# A minibinder on the surface of RsfS

The binder studied here covers a patch of the bacterial ribosomal silencing factor RsfS made of β-strands, the loops beside them and a helical stretch. Aromatic and aliphatic side chains share this surface with charged groups and exposed backbone.

Target sequence: MYVIMTSRTLARKLAKVIVDHKGQDIVVLDFRKHSGFTDFFVICSGTSDRHVKAITDALDEELIKLKEKPIGREGYSLGHWSVLDYGNVVVHIFHALERKYYRLDQLWYDIPRISFKDITV

Starting binder, a helical protein of 93 residues: MDKEEIKKLAEELKEVIRKLAEDKEISKEQKEIAKKLLKKLEESEEDVEEVVKEIQKSPDFRKLMLGPEGAKLPENVQEIIRIMREILRKANQ

Every structure and binding effect described here is computed, not measured. Each mutant is made from the best design so far, the baseline, and compared with it.

## Helix 5 and the contacts of helices 3 and 4

If alanine 71 to phenylalanine is applied to the binder, predicted binding stays flat. Ala71, in helix 5, rests against target Trp81. The larger ring only grazes target Trp81 and Tyr102, so its extra hydrophobic surface seems to go largely unused. Alanine stays.

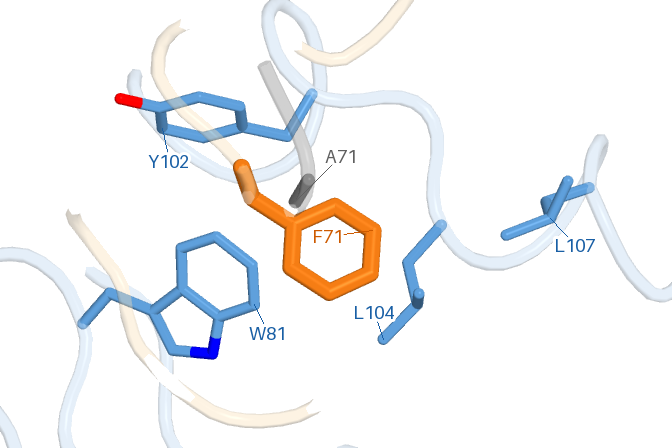
Alanine 71 to phenylalanine, with the old side chain gray, the new one orange, and target Trp81, Tyr102, Leu104 and Leu107 blue. The close-ups each come from a single predicted structure, whose polar contacts are dashed; the text counts only contacts that most of the models share.

The predicted effect of glutamine 56 to alanine with lysine 63 to glutamate is that binding gets weaker. In the baseline, Gln56 of helix 3 lies against target Gly36 and Phe37, and Lys63 of helix 4 against target Glu74. The mutant cannot be placed reliably on the target. Lost packing and charge repulsion are both plausible causes, and neither change is kept.

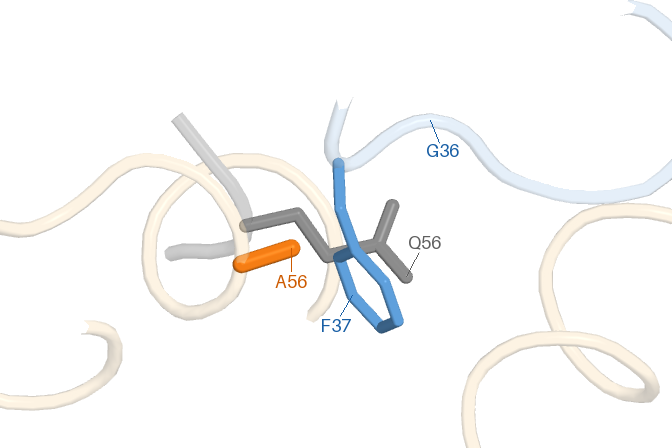
Glutamine 56 to alanine, beside target Gly36 and Phe37.

Alanine 71 to tyrosine is predicted to render the binder more potent than the baseline. Where alanine reaches only target Trp81, tyrosine also settles against Tyr102 and Leu104. Since phenylalanine brings no benefit, the hydroxyl probably helps seat the ring. This mutant becomes the baseline.

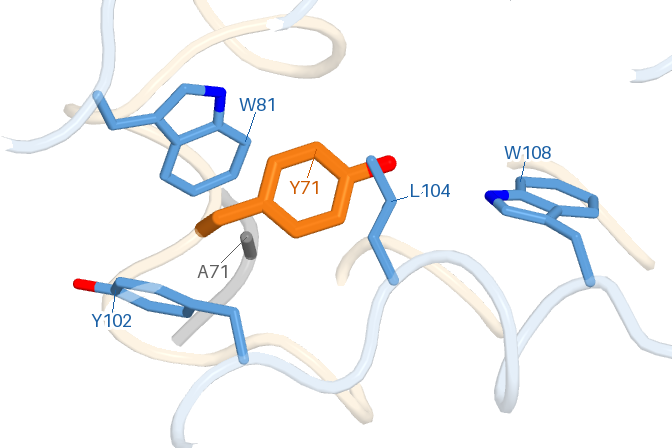
Alanine 71 to tyrosine, among target Trp81, Tyr102, Leu104 and Trp108.

## Helices 4 and 6 along the target's loops

The arginine 85 to asparagine mutant is expected to bind about as well as the baseline. Arg85, in helix 6, forms a salt bridge with target Asp110. The shorter amide instead hydrogen-bonds to target Ser35 and the backbone of His34 and Gly36. The exchange appears to be even, and arginine stays.

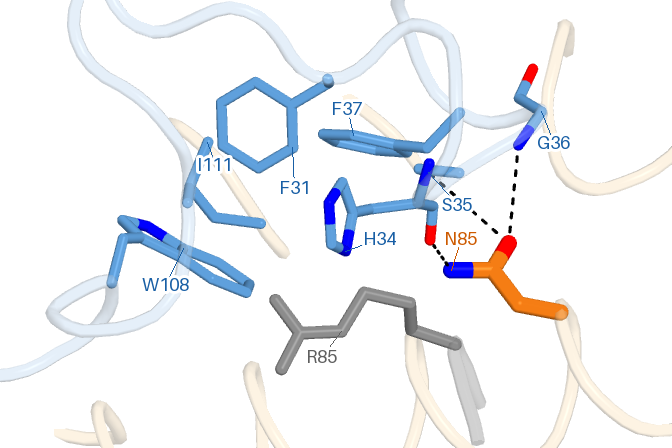
Arginine 85 to asparagine, near target His34, Ser35 and Gly36.

If arginine 62 to aspartate and arginine 89 to glutamate are applied together, predicted binding goes down sharply. Arg62, in helix 4, forms a salt bridge with target Asp85, touches Ile71 and hydrogen-bonds to the backbone of Phe37 and Gly87. Arg89, in helix 6, has no lasting partner on the target. No dependable complex emerges for the mutant. An acid facing target Asp85 is the likelier culprit, although the changes are not tested separately. Both are dropped.

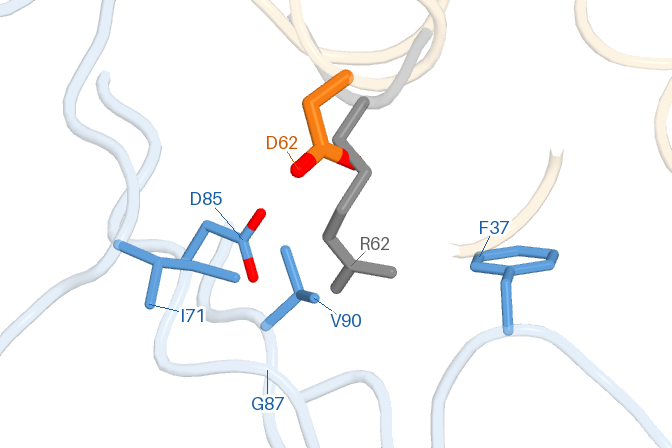
Arginine 62 to aspartate, laid onto the earlier design's pose, with target Phe37, Ile71, Asp85 and Gly87.

The computed effect of serine 58 to isoleucine with arginine 85 to asparagine is that binding gets much stronger. Position 85 again gives up target Asp110, now bonding to the His34 backbone and lying against His34 and Ser35. Binder position 58, in a loop, makes no steady contact before or after. Nearby, however, binder Gln56, Pro59 and Phe61 gain contacts with target Gly36, Ile71 and Phe37, respectively. Because Asn85 alone makes little difference, Ile58 seems to matter, by itself or in combination, perhaps by shaping the approach to helix 4. Both changes enter the baseline.

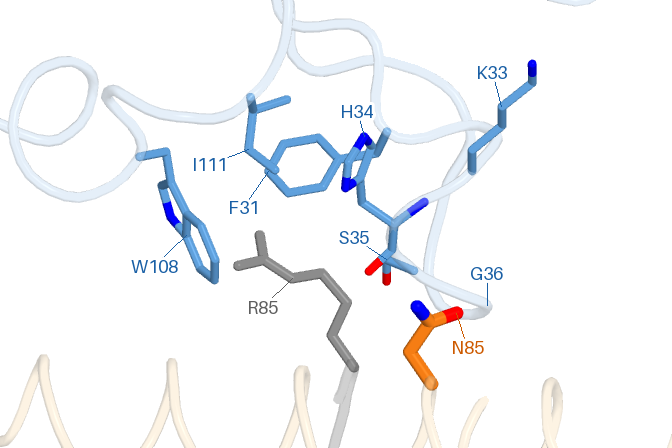
Arginine 85 to asparagine in the double mutant, near target Lys33, His34 and Ser35.

Isoleucine 81 to threonine is predicted to make the binder more potent. In helix 6, Ile81 touches target Phe37 and Trp108. Threonine keeps Trp108 and trades Phe37 for Ser35, while binder Asn85 gains a hydrogen bond to the backbone of target Lys33. A smaller, more polar side chain may suit this loop edge better. Thr81 is carried forward.

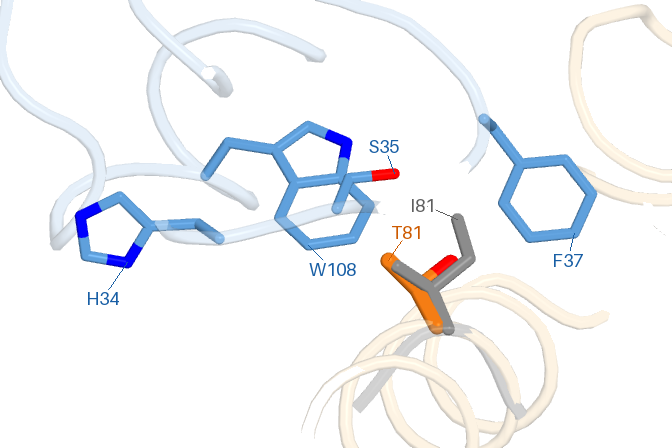
Isoleucine 81 to threonine, with target His34, Ser35, Phe37 and Trp108.

## Around target Phe37

The methionine 65 to valine mutant is expected to bind about as avidly as the baseline. Either side chain reaches from helix 4 to target Phe37. That ring loses binder Phe61 but gains Arg62 and Leu66, suggesting that the neighbours adjust around a shorter hydrophobic residue. Methionine stays.

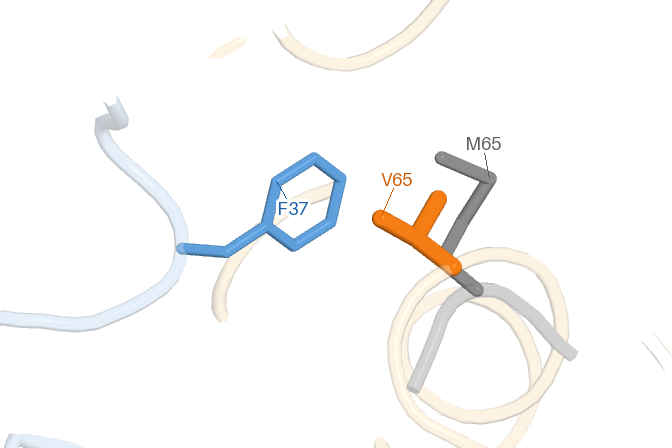
Methionine 65 to valine, beside target Phe37.

If methionine 65 to asparagine is applied instead, predicted binding falls steeply, and the binder has no well-defined placement. Methionine and valine both offer target Phe37 a nonpolar surface, whereas an amide is costly to bury without hydrogen-bond partners. Polarity is therefore a likelier explanation than size. The baseline holds.

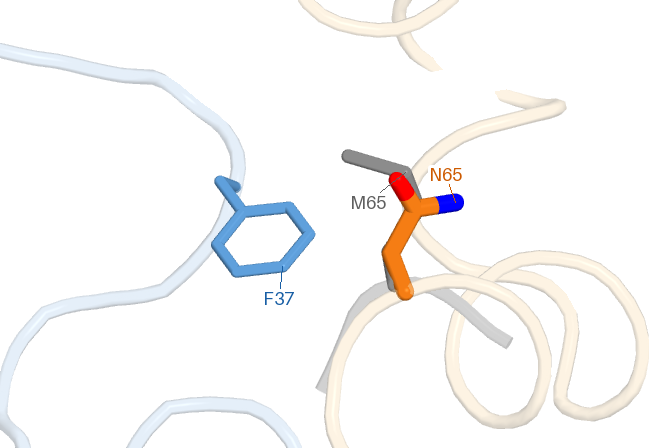
Methionine 65 to asparagine, beside target Phe37.

The modelled effect of glutamine 56 to leucine with asparagine 85 to arginine is that binding gets much weaker. Leucine covers target Gly36 and Phe37 as glutamine does. Arginine still touches target His34 and Ser35 but lacks asparagine's bond to the Lys33 backbone. That loss may contribute, yet the earlier single swap at 85 is about neutral, so the contacts do not fully explain the drop. Neither change is kept.

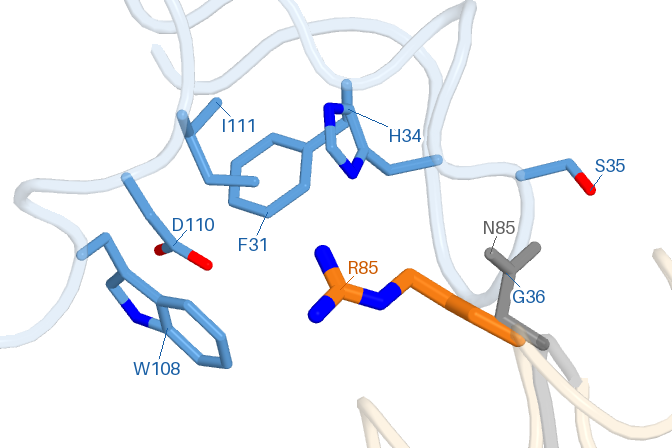
Asparagine 85 to arginine, with target His34, Ser35, Gly36 and Asp110.

## Around target Leu107 and Trp108

Glutamine 78 to phenylalanine is predicted to render the binder far less potent. Both side chains extend from helix 6 to target Leu107 and Trp108, but only glutamine hydrogen-bonds to the Leu107 backbone. The contacts of binder Thr81 and Asn85 also rearrange. Hydrophobic bulk apparently cannot replace this polar anchor, and glutamine stays.

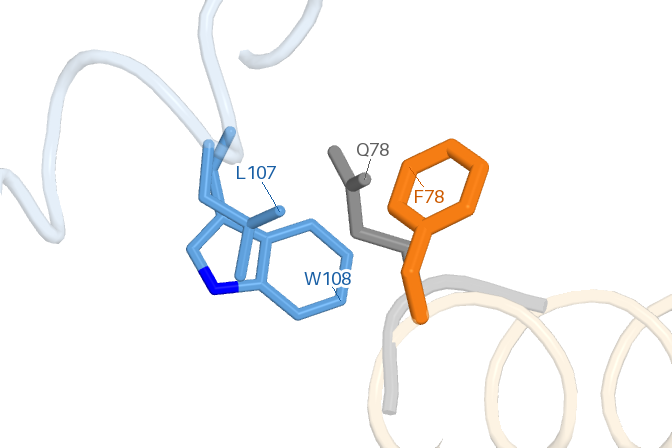
Glutamine 78 to phenylalanine, beside target Leu107 and Trp108.

The mutant combining tyrosine 71 to alanine and threonine 81 to isoleucine is expected to bind far less avidly. In the current baseline, Tyr71 lies against target Trp81, Leu104 and Leu107 and hydrogen-bonds to Trp108. Alanine reaches only target Trp81 and Tyr102. Isoleucine keeps target Trp108 but loses Ser35, and binder Asn85 loses its bond to target Lys33. Each reversal undoes an earlier gain, so both probably contribute. The baseline stands.

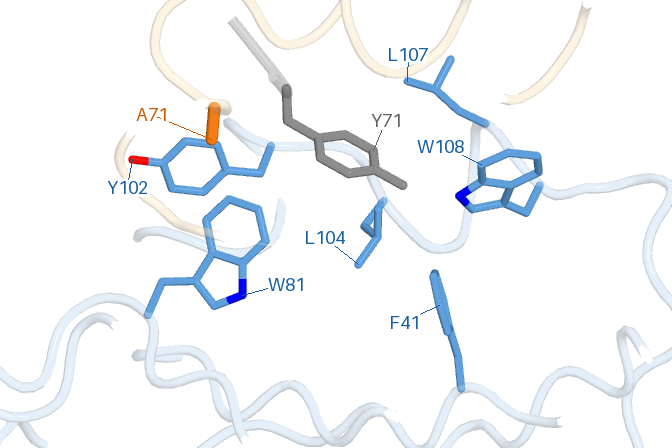
Tyrosine 71 to alanine, among target Trp81, Tyr102, Leu104, Leu107 and Trp108.

## Helices 4 and 5 over the target's strands

If lysine 63 to arginine is applied, predicted binding stays level. Arginine keeps lysine's contact with target Glu74 and adds a salt bridge to it. Such pairs often yield little when water competes for both charges, which may be the case here. Lysine stays.

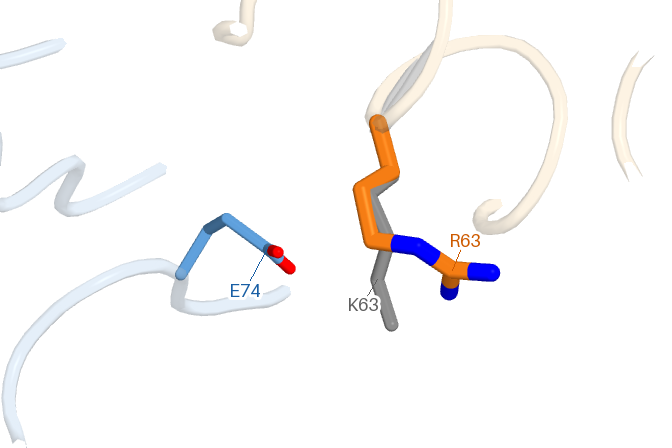
Lysine 63 to arginine, beside target Glu74.

The expected effect of leucine 66 to tryptophan is much weaker binding. Leu66, in helix 4, sits on target Phe41, and tryptophan additionally reaches Phe37 and Val90. Meanwhile, binder Thr81 loses target Ser35, and binder Asn85 moves its backbone bond from target Lys33 to His34. The bulky ring may win local contacts at the expense of the wider fit. Leucine is retained.

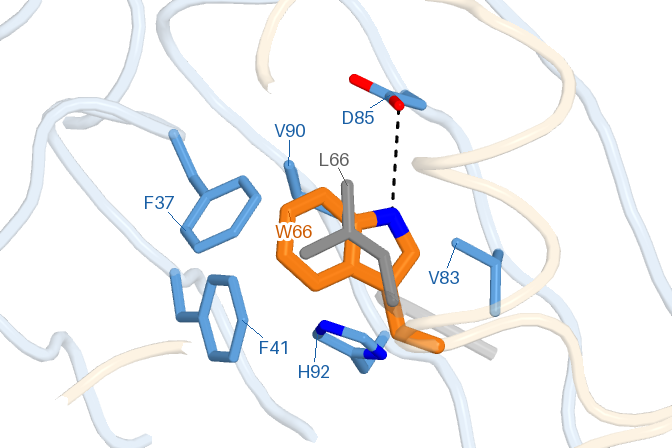
Leucine 66 to tryptophan, with target Phe37, Phe41, Val83 and Val90.

Tyrosine 71 to glutamate is predicted to leave the binder far less potent. Its position on the target becomes uncertain, so new contacts cannot be assigned. Presumably the aromatic packing disappears, and a carboxylate is poorly accommodated among target Trp81, Leu104 and Leu107. Tyrosine stays.

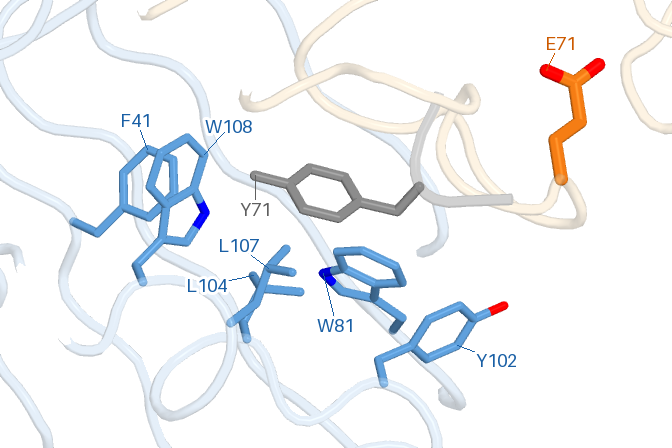
Tyrosine 71 to glutamate, laid onto the earlier design's pose, with target Trp81, Leu104, Leu107 and Trp108.

The mutant with glycine 67 to aspartate and proline 68 to threonine is expected to bind much less avidly. Gly67, in a binder loop, only brushes target Glu74, Trp81 and Val83, while Pro68 of helix 5 rests on Glu74 and Trp81. Aspartate brings a like charge close to target Glu74. Threonine keeps target Trp81 and hydrogen-bonds to its backbone and that of Gly75. The binder shifts, and its Pro59, Lys63 and Leu66 lose their former partners. Repulsion or altered backbone geometry could be responsible, and neither change is kept.

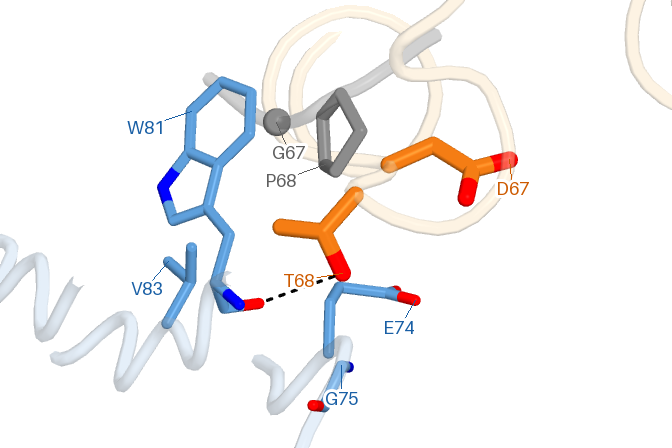
Glycine 67 to aspartate and proline 68 to threonine, with target Glu74, Gly75, Trp81 and Val83.

## The whole interface

The best design carries serine 58 to isoleucine, alanine 71 to tyrosine, isoleucine 81 to threonine and arginine 85 to asparagine. Its interface is modelled with confidence, and its predicted binding is far better than that of the starting binder.

Final sequence: MDKEEIKKLAEELKEVIRKLAEDKEISKEQKEIAKKLLKKLEESEEDVEEVVKEIQKIPDFRKLMLGPEGYKLPENVQEITRIMNEILRKANQ

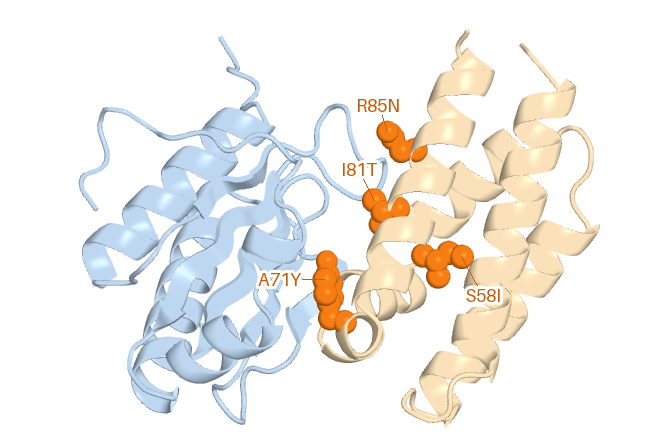
The final complex, with the target pale blue, the binder pale orange and the side chains that differ from the start as orange spheres.

In binder helix 4, the predictions favor arginine at 62, facing target Asp85 and nearby backbone, a hydrophobic residue at 65 against target Phe37, and leucine at 66 on target Phe41. Lysine or arginine serves at 63. In helix 5 they favor tyrosine at 71, which combines packing around target Trp81 with a hydrogen bond to Trp108.

Along helix 6 they favor neutral polar side chains: glutamine at 78 for the backbone of target Leu107, threonine at 81 beside target Ser35, and asparagine at 85 for the same target loop, paired with isoleucine at binder position 58.

They argue against asparagine at 65, bulky rings at 66 or 78, and glutamate at 71. Acids facing target Glu74 or Asp85 also look best avoided, although that evidence comes only from double mutants.